Target, a ParE-like toxin domain-containing protein from the Parcubacteria group: MISSTTEKFELLFSKLPPHVQKSARRNLFMWMNNPSHPSLLFKKPFAGKPFWSIRITKGYRAIGYLKSDQMFWFWIGNHDDYERFLAKL

Starting minibinder: NPPPTRAELKEMRKDTRKTNSEIADEIFSKIAKNENVKSKAEKAALQAEKNEFLKTHDKLFDAYEKEMLKKAAQ

Here is the predicted structure of the unmutated complex.
């Protein structure tokens, strides 16, 4: 599995606390090597759509668009901001 | 925090559509490059996928908006 990030993802990432940033780097790397790792909770938040989420740490998620075994991470933030993500996305 | 007003929801949808368009442009430009998309047929197929991405995000906002208006009515 390979992945990249969007400018929006990088902006959101830059605003995260440092310990969350460290966990995000680790979990994105882990996802590329083992997407099924149980700590990632890799799943589709919306059935029938190519959007996927992983857990970063307690209360934080990353969301991406998966095509042809390539992931494009376009959002990261805490669970409480997920509804606001929909509004801002 | 109180739910957004109808006026705030309209502005949020406008902002979300702009952000989603920028995200889609970036993602699908990378897909086109990575898959070496050149023919007219390949370009049209990729554009249809990009349109579906944008449509999906509009539907997600519709669901959010419905939930927020429901909360405001309580």
């Amino acid at each position: 599995m390979i992945s990249s990030t969007t400018e929006k993802f990088e902006l959101l990432f830059s605003k995260l606390p440092p310990h969350v940033q460290k966990s995000a780097r680790r979990n994105l790397f882990m996802w590329m090597n083992n997407p099924s790792h149980p700590s990632l909770l890799f799943k589709k938040p919306f059935a029938g759509k190519p959007f996927w989420s992983i857990r970063i740490t307690k209360g934080y998620r990353a969301i991406g668009y998966l095509k042809s075994d390539q992931m494009f991470w376009f959002w990261i933030g805490n669970h409480d901001d997920y509804e606001r993500f929909l509004a801002k996305l | 925090n109180p739910p957004p007003t109808r006026a705030e929801l309209k502005e949020m949808r406008k902002d979300t559509r702009k952000t989603n368009s920028e995200i889609a442009d970036e993602i699908f430009s990378k897909i086109a490059k990575n898959e070496n998309v050149k023919s007219k047929a390949e370009k049209a197929a990729l554009q249809a996928e990009k349109n579906e991405f944008l449509k999906t995000h509009d539907k997600l906002f519709d669901a959010y908006e419905k939930e927020m208006l429901k909360k405001a009515a309580q």

The binder laid two helices across a site centred on the target's aromatic residues F51, Y65, F72 and F74. Around them lay T5 to K8, loop residues F46 and K49, the polar K67, S68 and Q70, and the stretch from E83 to the terminal L89. All structures and outcomes here were computed, and none was measured in an experiment.

The first step, E35Q, was predicted to leave affinity for the target as it was. On the binder's first helix, E35 had hydrogen-bonded to target S68. Glutamine kept that bond and added contact with K67, suggesting that the negative charge was dispensable. The starting design remained the running best.

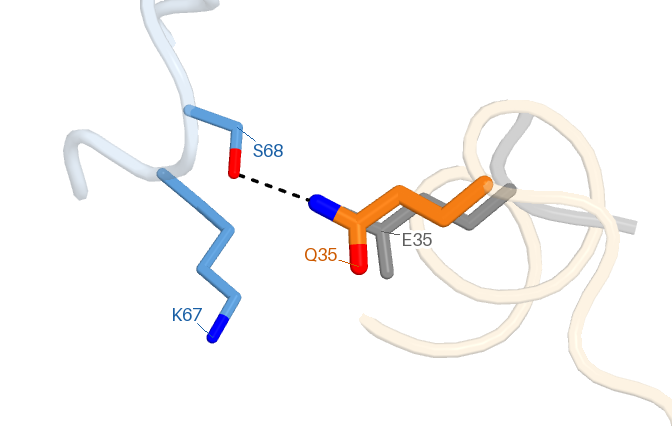
E35Q beside target K67 and S68, with the old side chain gray, the new one orange and target residues blue. The close-ups each come from a single predicted structure, whose polar contacts are dashed; only those that persist from model to model count as bonds in the text.

The predicted effect of I27F on binding was strongly detrimental. I27, on the first helix, had nestled among target T6, Y65, F72 and F74. The variant could not be placed reliably on the target, perhaps because a rigid ring was too bulky for that space.

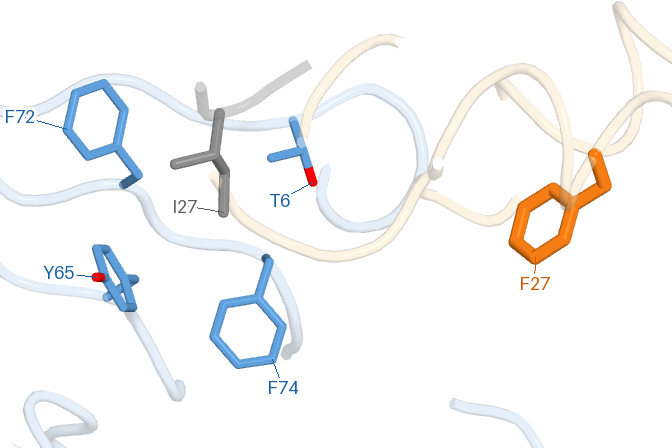
I27F laid onto the earlier pose, with target T6, Y65, F72 and F74.

Under the F28L variant, interaction with the target was expected to be heavily disfavoured. The binder's F28 had rested against target Y65, and with leucine no dependable binding geometry emerged. Leucine is hydrophobic too, but it lacks the flat face that may have suited a tyrosine neighbour.

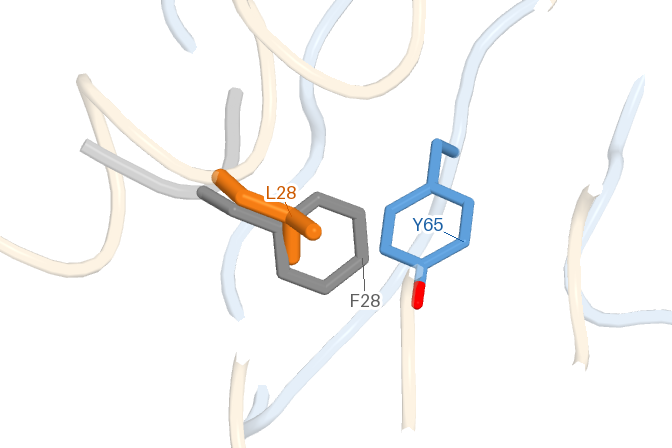
F28L with target Y65.

The next step combined I31T, F53T and F61G, and predicted affinity fell sharply. Binder I31 had touched target K67 and F72, while on the second helix F53 had met F51 and Y65, and F61 had met A87. The modelled complex became uncertain. All three changes removed nonpolar surface, and glycine can destabilize a helix, so none could be singled out.

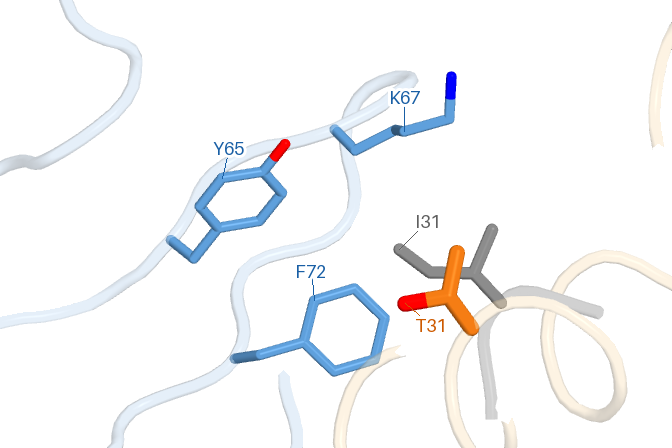
I31T laid onto the earlier pose, with target Y65, K67 and F72.

Together, I27L, E52I and H57F had a severely detrimental effect on modelled binding. No trustworthy placement was found. The set reshaped binder residue 27, removed E52's salt bridge to target K49, and replaced a histidine lying against target F51, F74 and L89. This step alone could not separate their effects.

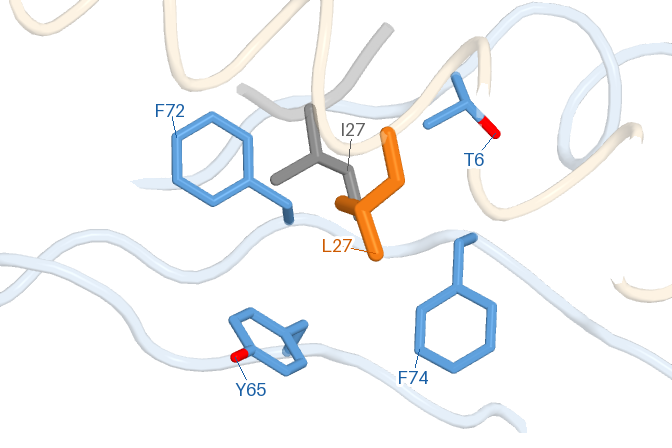
I27L with target T6, Y65, F72 and F74.

With H57F alone, interaction was predicted to be favoured. On the second helix, phenylalanine kept the histidine's contacts with target F51, F74 and L89 and also reached L86. A nonpolar ring probably suited these greasy surroundings better than a polar imidazole. This pointed to I27L, E52I or the combination as the previous step's problem, and H57F entered the running best.

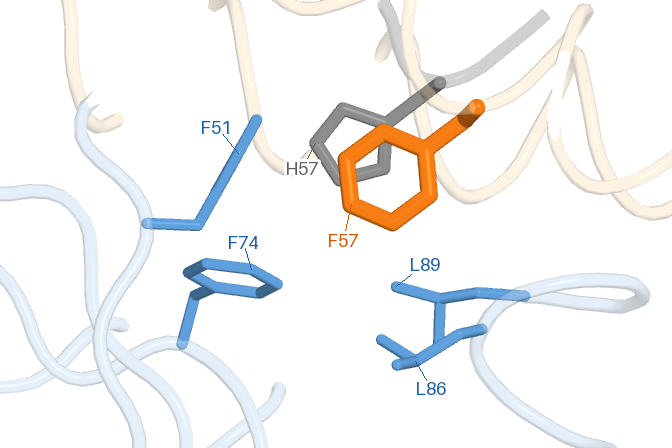
H57F with target F51, F74, L86 and L89.

Adding I27F, E49R and F61I greatly weakened predicted affinity. The binder's position on the target was left unresolved. I27F had already been damaging alone, and E49R put a positive charge where the second helix had formed a salt bridge with target K67. Binder F61 had by then only grazed A87 and K88.

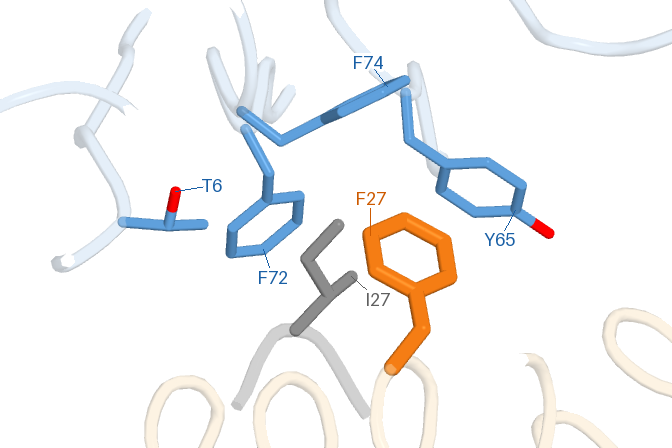
I27F laid onto the earlier pose, with target T6, Y65, F72 and F74.

The computed effect of E49V by itself was also strongly detrimental. Valine could not maintain the salt bridge to target K67, and the model settled on no reliable arrangement. The lost charge pair was a plausible cause, though valine is also a poor helix former.

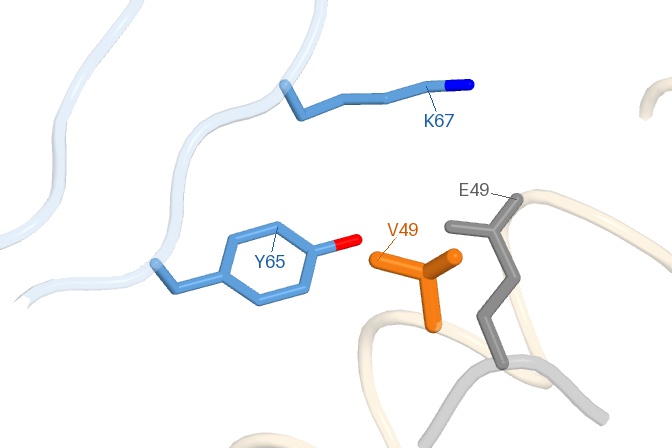
E49V with target Y65 and K67.

Under T19S, F61H and Y64V together, interaction was expected to be much disfavoured. Binder T19 had leaned on target K8 and Y64 on A87, whereas S19 only brushed K8, V64 brushed R84, and H61 brushed F85. Binder F57 also lost F51 and L86, although E35 regained its bond to S68. The smaller side chains may collectively have loosened the fit.

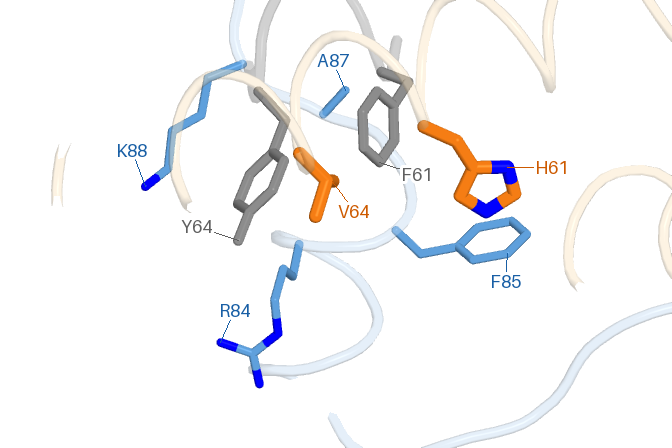
Y64V and F61H with target R84, F85, A87 and K88.

The set F28I, F57I and F61V lowered predicted affinity by a wide margin. It yielded no credible complex. Three binder rings had become smaller, branched side chains, including those facing target Y65 and the patch of F51, F74, L86 and L89. Lost aromatic packing was a likely cause, but the blame could not be divided.

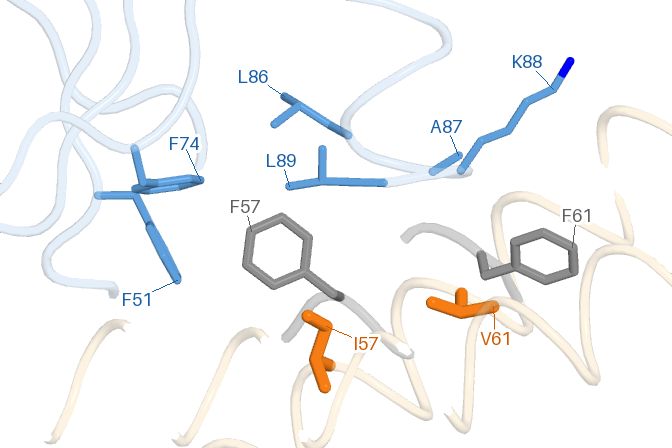
F57I and F61V laid onto the earlier pose, with target F51, F74, L86, A87, K88 and L89.

The effect of N20M on predicted binding was favourable. In the running best, N20 on the first helix had only skimmed target L89. Methionine reached F74, plausibly extending the hydrophobic interface with its long, flexible side chain, and binder E35 bonded to S68 again. N20M was carried forward alongside H57F.

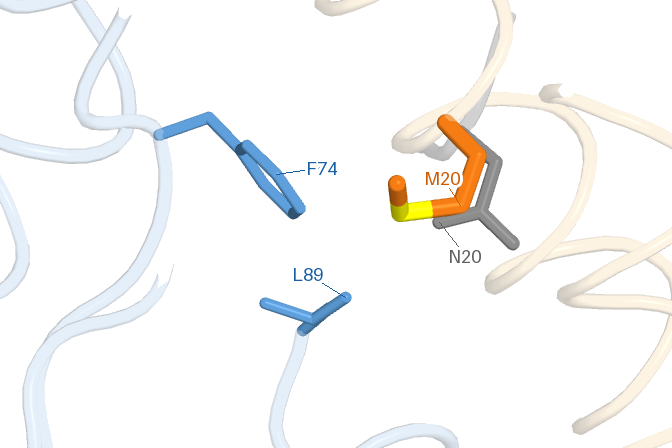
N20M with target F74 and L89.

With E26R, modelled interaction was strongly disfavoured. Binder E26 had touched target T6 and hydrogen-bonded to the backbone of E7, despite lying near E7's negative charge. Reversing the charge might have looked attractive, yet it left the binder without a reliable placement. The backbone bond, which a carboxylate can accept and an arginine side chain cannot, may have mattered more.

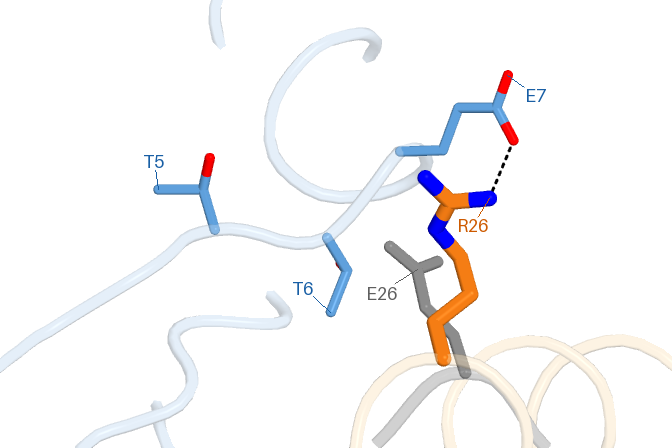
E26R with target T5, T6 and E7.

M20K weakened predicted affinity. Methionine's contact with target F74 disappeared, and lysine found no lasting partner. Elsewhere, binder I23 and F57 picked up L89, and E35 switched its hydrogen bond from S68 to Q70. In this setting, these shifts apparently did not repay the lost hydrophobic contact, and M20 stayed.

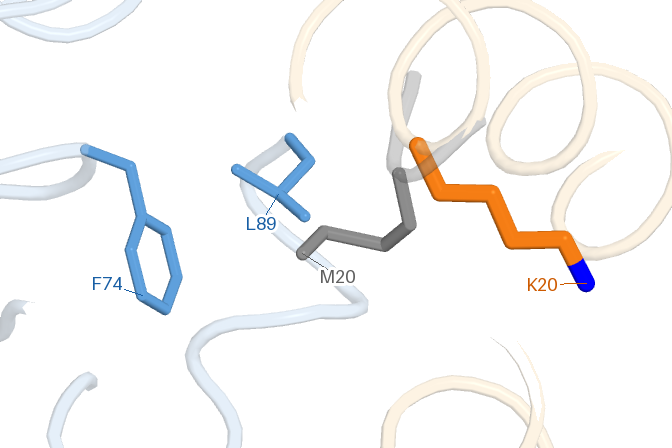
M20K with target F74 and L89.

The combined effect of S21R, E35F and K59M was computed to be favourable. Binder F35 traded a hydrogen bond to target S68 for broader contact with K67, S68 and Q70, and binder L60 gained L89. Positions 21 and 59 had no persistent target contact before or after. The ring offered the most visible explanation, but no variant isolated it, and all three changes joined the running best.

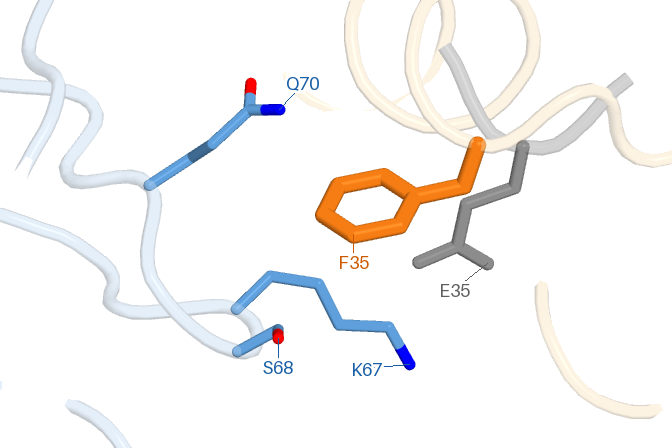
E35F with target K67, S68 and Q70.

Under the I23V variant, predicted interaction was essentially unaffected. Valine touched target K8 and F74 from the first helix just as isoleucine had, while binder Y64 gained K88 and L60 lost L86. The position seemed to tolerate a slightly smaller side chain, but the running best kept I23.

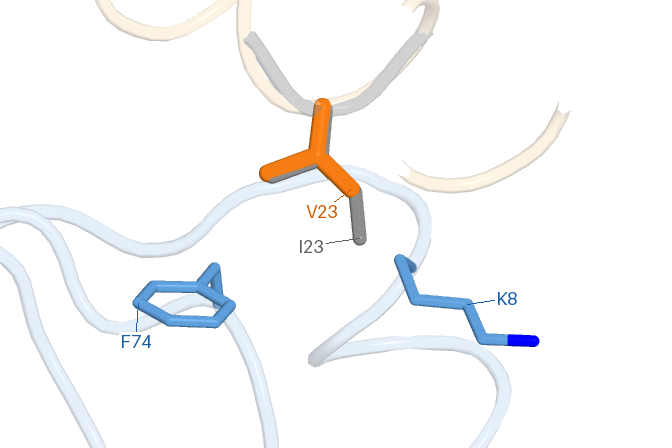
I23V with target K8 and F74.

M20K, tried again on the newer running best, improved predicted affinity. Here methionine had been lying against target F85 instead of F74, and lysine hydrogen-bonded to the backbone of A87. Binder M12 and T16 gained K88, and T19 gained L89, while N34, F57 and L60 lost packing with Q70, F85 and L89, respectively. The intervening changes had perhaps shifted the helix enough to give the amine a partner. K20 was adopted, showing that one change could have opposite results in different backgrounds.

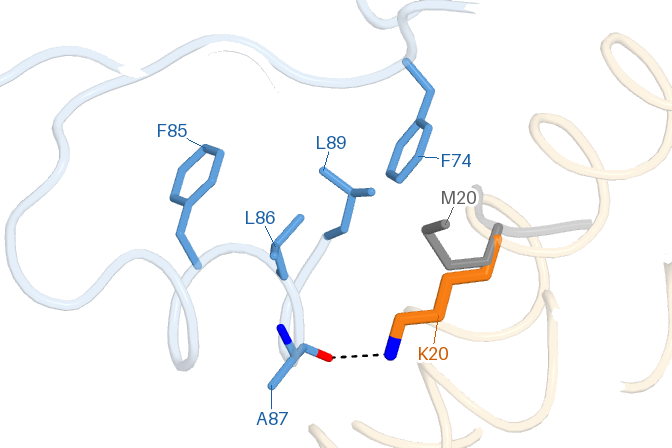
M20K with target F74, F85, L86, A87 and L89.

The predicted effect of F28I alone was strongly detrimental. Isoleucine failed to hold the contact with target Y65. Binder K20 and K30 lost their backbone bonds to A87 and T5, and M59 lost F46, despite new contacts from T16, T19 and L60. As with leucine, hydrophobicity without the ring seemed insufficient, so F28 stayed.

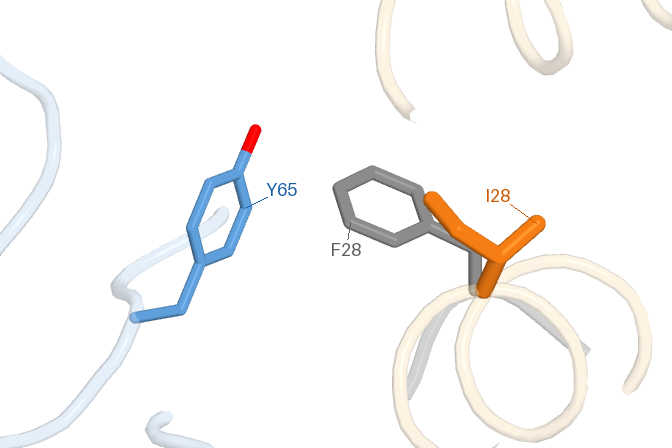
F28I with target Y65.

The best design overall carried N20K, S21R, E35F, H57F and K59M. It was predicted to bind far better than the starting design, with a confidently modelled interface.

Final minibinder: NPPPTRAELKEMRKDTRKTKREIADEIFSKIAKNFNVKSKAEKAALQAEKNEFLKTFDMLFDAYEKEMLKKAAQ

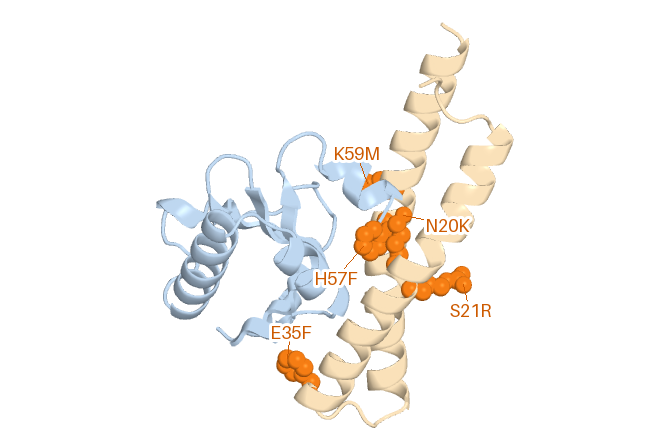
The final complex, with the target pale blue, the binder pale orange and side chains that differ from the start as orange spheres.

For this target, the predictions favoured well-fitted nonpolar side chains over the aromatic centre. That meant isoleucine at binder position 27 among target T6, Y65, F72 and F74, phenylalanine at 28 against Y65, and phenylalanine at 57 against F51, F74 and L89. Binder I31, F53, L60, F61 and Y64 extended this surface but were never varied alone, while position 23 accepted isoleucine or valine.

At the rim, the models favoured glutamate at binder position 49 to pair with target K67, and at 26 to bond with the E7 backbone. Position 20 suited methionine when it reached F74, or lysine when it reached the A87 backbone. Position 35 needed no charge, and phenylalanine there was favoured in company with R21 and M59. The predictions argued against enlarging I27, replacing the F28 ring with an aliphatic side chain, shrinking several interface residues at once, or giving up E26 or E49.